The binder covers a methionine-rich surface on a DUF306 domain-containing protein, formed by an extended loop and the helix that follows it. The binder meets this surface with its third and fourth helices. Every structure here is modelled, and every effect on binding comes from computation rather than experiment.

Target sequence: MKLSSKKLLAALSLPMLMTACASNGDDVKEITAADLQHHNWSLISVDGKAVTAEEGQALPNLEVGEKMTANGNAGCNNFFGQAELKNNQFRIEKMALTMKMCMGESMDVEQAFSQTLSDWSDMTLTKDGLVLKNDAHTLTFKLSDWK

Starting binder: GKSLKEQIIDLIEEFKEDYANGISEDEARDIFIEKLKELLKKYTLQELIDSYNNDMLDLQDYILDNADEIPNPSKLFIKLKGARIKRIKELANQ

This is the structural model for those sequences.
Amino acid sequence: MKLSSKKLLAALSLPMLMTACASNGDDVKEITAADLQHHNWSLISVDGKAVTAEEGQALPNLEVGEKMTANGNAGCNNFFGQAELKNNQFRIEKMALTMKMCMGESMDVEQAFSQTLSDWSDMTLTKDGLVLKNDAHTLTFKLSDWK
Amino acid sequence: GKSLKEQIIDLIEEFKEDYANGISEDEARDIFIEKLKELLKKYTLQELIDSYNNDMLDLQDYILDNADEIPNPSKLFIKLKGARIKRIKELANQ
Repeated sequence: MKLSSKKLLAALSLPMLMTACASNGDDVKEITAADLQHHNWSLISVDGKAVTAEEGQALPNLEVGEKMTANGNAGCNNFFGQAELKNNQFRIEKMALTMKMCMGESMDVEQAFSQTLSDWSDMTLTKDGLVLKNDAHTLTFKLSDWK
Repeated sequence: GKSLKEQIIDLIEEFKEDYANGISEDEARDIFIEKLKELLKKYTLQELIDSYNNDMLDLQDYILDNADEIPNPSKLFIKLKGARIKRIKELANQ
């Protein structure tokens, strides 16, 4: 007596035991100006690549002020503009930068930073940080407020 | 002859005219960037560095002063700056 079986459907699917890759808190479902104002976020990655500060320098950052002004350092240069928030999408209108010329990775970071923030991107916000994402880039920030 | 800054201002004015004549903002911006890339090829590394240091703030101001006629003026300026830096880095790495 011989049993023969076809080995056609030995699909091994690993269970995905990943709890959400969420931060320490839930996403804010409807982001408001009040959620952004008076906070500072430090840029920790661009497109999954970690951003590191040079010795003695701070990370690039985004700060949103009382009248939805935006300012910070984009990597090489400082920037200013007017933040706009609509349906969890974010941009900085009339974004202006200082004009230092950096030749290293800080200029590459600045290009991704400024390209993302000068046009609409999808914002995901938690109590620990925010993510800005469009078709070209994903920027991940952590909350870095001071006291 | 015209300076690099004056030629870039001419390209910005061509962008405004293209858009006013019905070319989409994305296509007009692509045309601008391709013309800018060809213009930058005519200069040495040192000329491009010197020009950048002398004129980029004026170009930012020009674009922002013309914001009513330029769709998404920040995006145009960011791409202008990016193209100039890219060319400088290409030449510096030769």

Binder helix 3 lies along the target loop from K94 to M101. Helix 4 touches the same loop and also runs along the target helix, between M107 and D119. Each design makes one mutation in the best design so far, initially the starting binder.

## Design 1: N72->D

In the N72->D variant, the binder's predicted hold on the target is weaker. N72, in the loop before helix 4, only grazes target S118 and D119. Aspartate keeps the shape but puts a negative charge beside D119, and repulsion is the likely cost. Binder S74 also loses its hydrogen bond to the target K94 backbone.

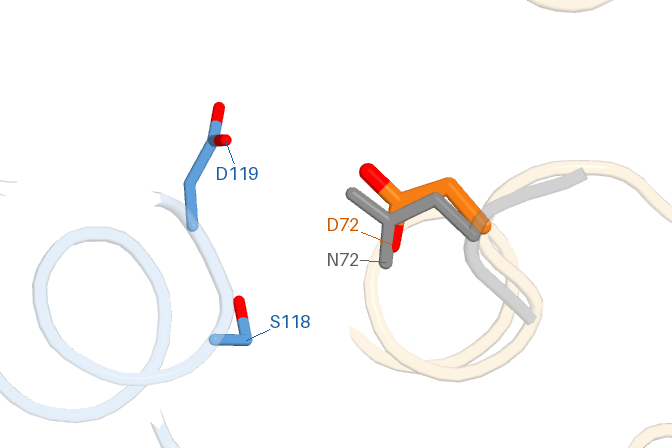
N72->D near target S118 and D119, with the old side chain gray, the new one orange and target residues blue. Throughout, dashed lines are the polar contacts of just the one model drawn; the description keeps to bonds found in a majority of the models.

## Design 2: Q60->L

For the Q60->L variant, predicted affinity falls sharply. Q60, on helix 3, rests against target A96 and M99 and hydrogen-bonds to the backbone of L97. Leucine cannot make that bond, which may explain the loss, although the variant has no reliable modelled placement from which to read new contacts.

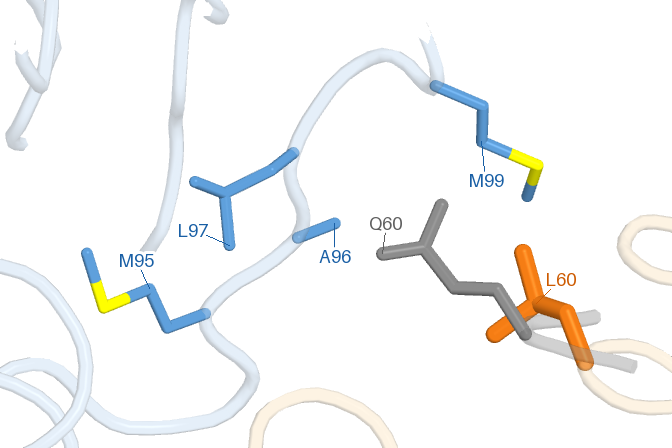
Q60->L beside target M95, A96, L97 and M99.

## Design 3: D10->E

Carrying D10->E, the binder is essentially unchanged in predicted binding. This position is on helix 1, and neither acid makes a lasting contact with the target, so the extra methylene presumably has nothing to act on. D10 stays.

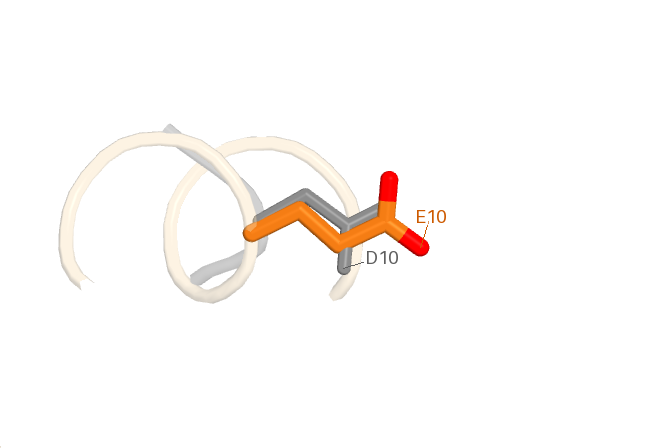
D10->E, with no target residue close enough to draw.

## Design 4: S74->I

The S74->I variant is modelled as a far worse binder than the best design so far. S74, at the start of helix 4, hydrogen-bonds to the backbone of target K94 and M95 and sits against M95. The variant finds no convincing position on the target. Isoleucine probably crowds this close approach, besides removing the hydroxyl.

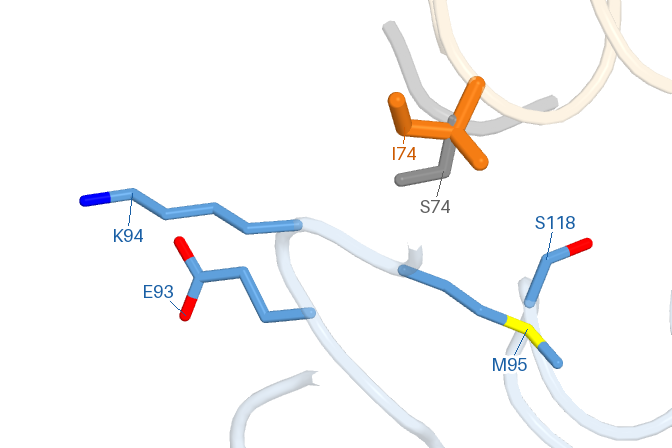
S74->I beside target E93, K94, M95 and S118.

## Design 5: S74->A

Following S74->A, the complex shows impaired predicted binding. Alanine loses the hydrogen bonds and just brushes target M95 and S118. Binder I78 slips off target Q115, while binder I85 gains contact with M101. Since even a small replacement does worse, the hydroxyl itself seems to matter.

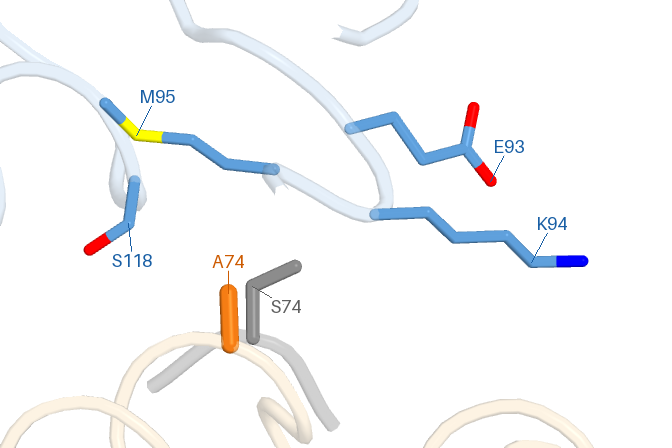
S74->A beside target E93, K94, M95 and S118.

## Design 6: Q60->R

With Q60->R, the binder is expected to grip the target more loosely. Arginine still lies against target M99 but gives up A96 and the bond to the L97 backbone. Elsewhere, binder I49 leaves target M101 and binder E25 comes near the like-charged D119, although binder K89 gains a hydrogen bond to the G104 backbone. Taken with leucine, this suggests that the site needs glutamine's well-placed amide.

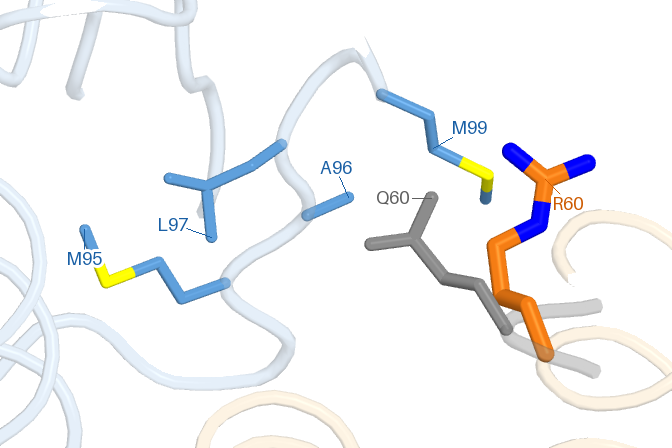
Q60->R beside target M95, A96, L97 and M99.

## Design 7: I78->Y

In the I78->Y variant, the computed hold on the target is much weaker. I78, on helix 4, presses against S114 and Q115 of the target helix. With tyrosine the modelled complex is too uncertain to interpret, but a large ring may simply not fit where two helices meet.

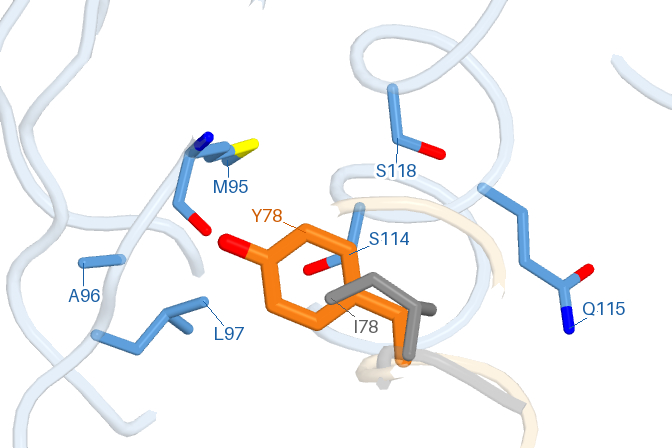
I78->Y among target M95, A96, L97, S114, Q115 and S118.

## Design 8: M56->F

For M56->F, computed affinity drops below that of the best design so far. M56, on helix 3, touches target M99, and phenylalanine extends the contact to L97 and T98. However, binder Q60 loses its contact with M99, and binder I49 its contact with M101. The rigid ring appears to win local contact at the expense of how the rest of the helix sits.

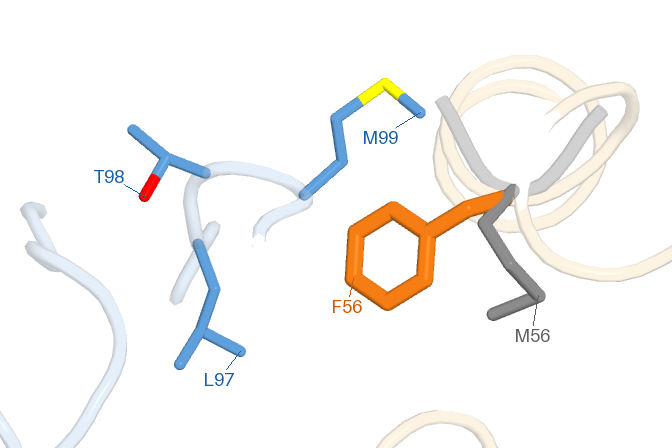
M56->F against target L97, T98 and M99.

## Design 9: I85->M

Carrying I85->M, the binder improves in predicted binding. Isoleucine at this helix 4 position reaches only target M107, whereas methionine contacts M101, M103 and M107. Binder K89 also settles against M107. A longer, unbranched, flexible side chain plausibly fits better among these nonpolar neighbors. This becomes the best design so far, and M85 is carried forward.

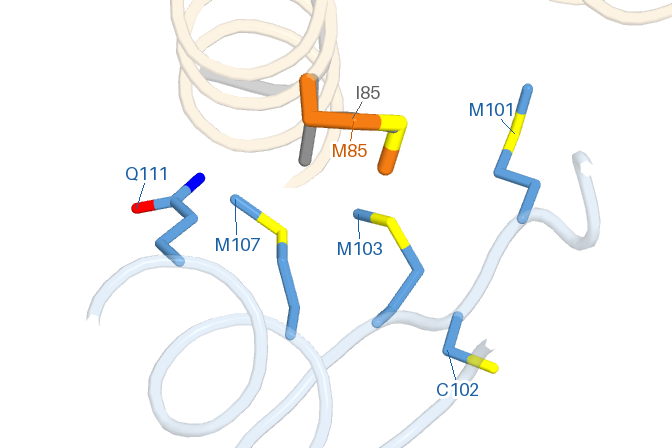
I85->M among target M101, C102, M103, M107 and Q111.

## Design 10: I88->A

The I88->A variant looks, in the model, like a worse binder than the best design so far. I88, late in helix 4, covers target M101 and M103, which alanine can scarcely reach. Binder N53 gains a hydrogen bond to the target M99 backbone, apparently too little to replace the lost packing.

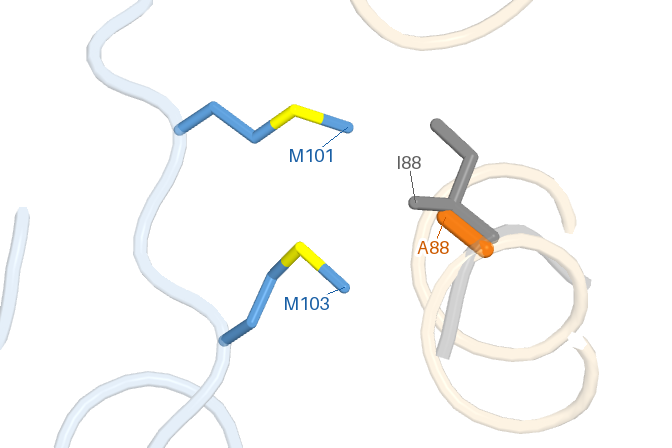
I88->A opposite target M101 and M103.

## Design 11: I78->K

Following I78->K, the complex shows severely impaired predicted binding. Lysine replaces the compact side chain facing target S114 and Q115 with a long, charged one, and no dependable binding arrangement emerges. As with tyrosine, lack of room is a reasonable guess, perhaps compounded by burying a charge.

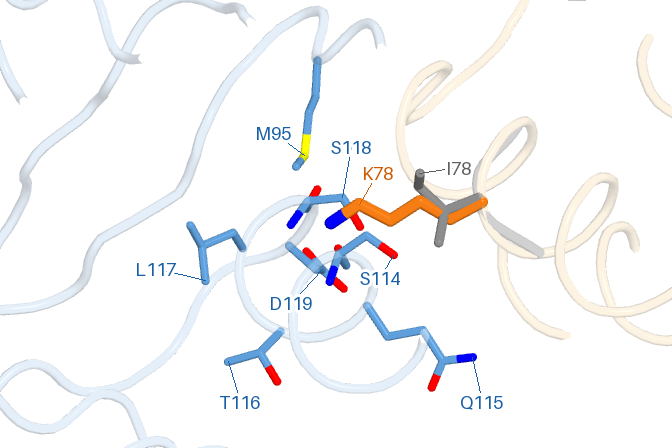
I78->K laid onto the earlier design's pose, among target M95, S114, Q115, T116, L117, S118 and D119.

## Design 12: I78->V

The I78->V mutation gives a binder predicted to be tighter than the best design so far. Valine is a methyl group smaller, yet it keeps target S114 and Q115 and adds S118. The helices can probably nestle together more comfortably, which would fit the results for tyrosine and lysine. V78 joins M85 in the new best design so far.

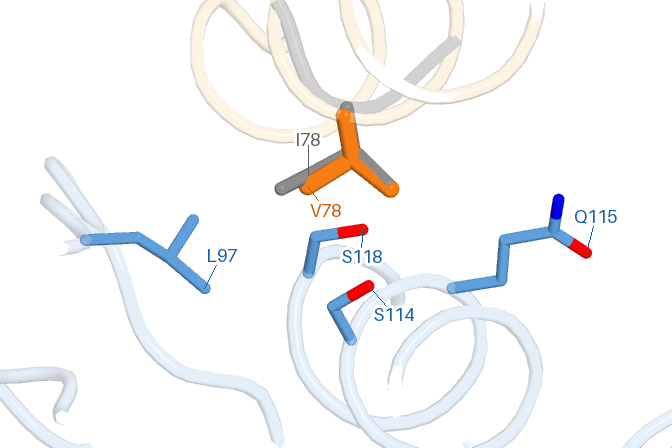
I78->V among target L97, S114, Q115 and S118.

## Design 13: I88->A

In the I88->A variant, now made with V78 present, the predicted hold is again weaker. Alanine once more falls almost out of reach of target M101 and M103. The binder picks up other contacts: I49 with target M103, N53 with the M99 backbone, and the G82 backbone with Q111. These evidently do not compensate, so I88 stays.

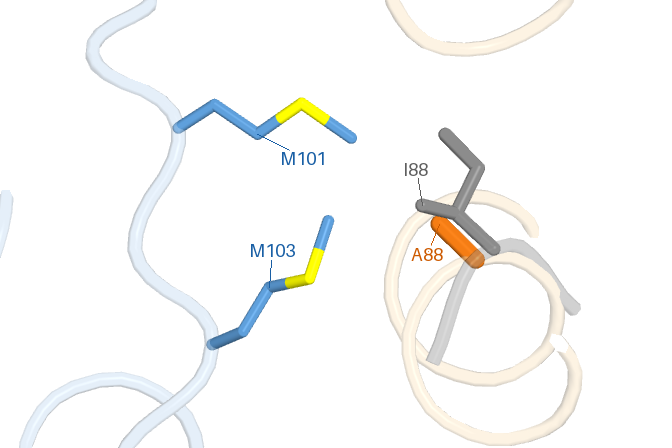
I88->A in the V78 background, opposite target M101 and M103.

## Design 14: I88->R

For I88->R, expected affinity stays about level. Arginine loses target M103 but still lies against M101, presumably through its aliphatic stem, which alanine lacks. Binder N53 bonds to the target M99 backbone and binder M85 trades M101 for Q111, while binder Q60 and K81 lose contact with M99. The shifts seem to balance out, and I88 is retained.

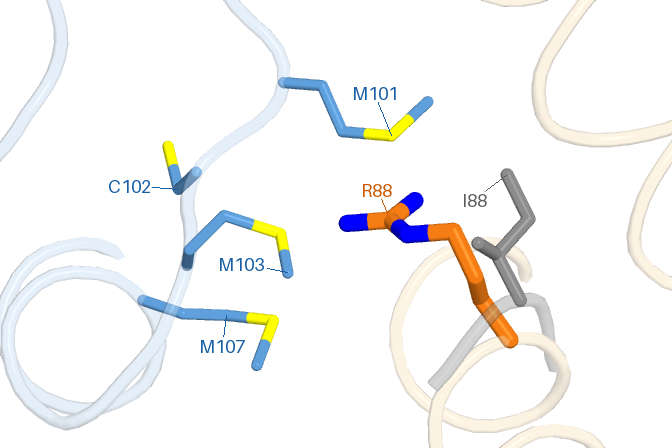
I88->R beside target M101, C102, M103 and M107.

## Design 15: K75->L

Carrying K75->L, the binder shows better computed binding than the best design so far. K75, early in helix 4, lies against target D119 and forms a salt bridge with it. Leucine gives up the bridge but stays against D119 and adds Q115, while binder K89 gains contact with M103. A salt bridge at the rim, competing with water, may be worth less than this packing. L75 is kept.

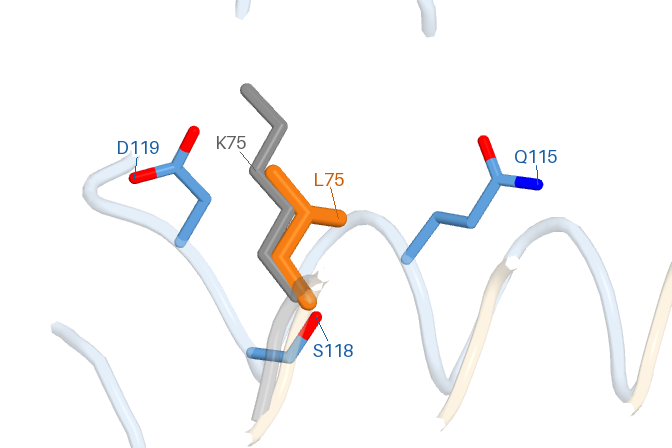
K75->L beside target Q115, S118 and D119.

## What the target wants

The best design overall combines I85->M, I78->V and K75->L, all on helix 4, and is predicted to bind far better than the starting binder, with a confidently modelled interface.

Final binder: GKSLKEQIIDLIEEFKEDYANGISEDEARDIFIEKLKELLKKYTLQELIDSYNNDMLDLQDYILDNADEIPNPSLLFVKLKGARMKRIKELANQ

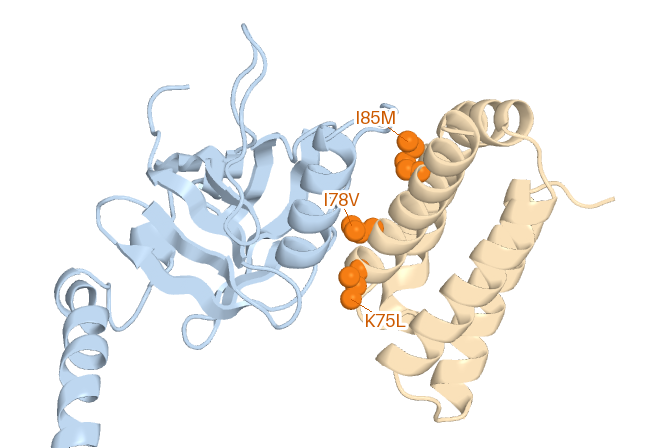
The final complex, with the target pale blue, the binder pale orange and the side chains that differ from the start as orange spheres.

The predictions favor covering the target's methionines with side chains of suitable reach. Binder Y52, M56, L57 and F77 gather around target M99, while I49, Y52, M85 and I88 meet M101. Position 85 does better with methionine than isoleucine, and position 56 better with methionine than phenylalanine. Position 88 needs enough length to touch M101, which isoleucine and arginine supply and alanine does not.

Against the target helix, the predictions favor a small nonpolar residue at binder position 78, ideally valine, and leucine at 75. Salt bridges from binder K81 to target E110 and from K89 to D108 persist, though neither is tested by mutation.

The polar anchors to preserve are binder Q60 and S74, which hydrogen-bond to the backbone of the target loop, along with a neutral N72, which bonds to target D119 in the final model. The predictions argue against replacing those anchors, putting a negative charge at 72, or forcing a bulky or long, charged side chain into position 78.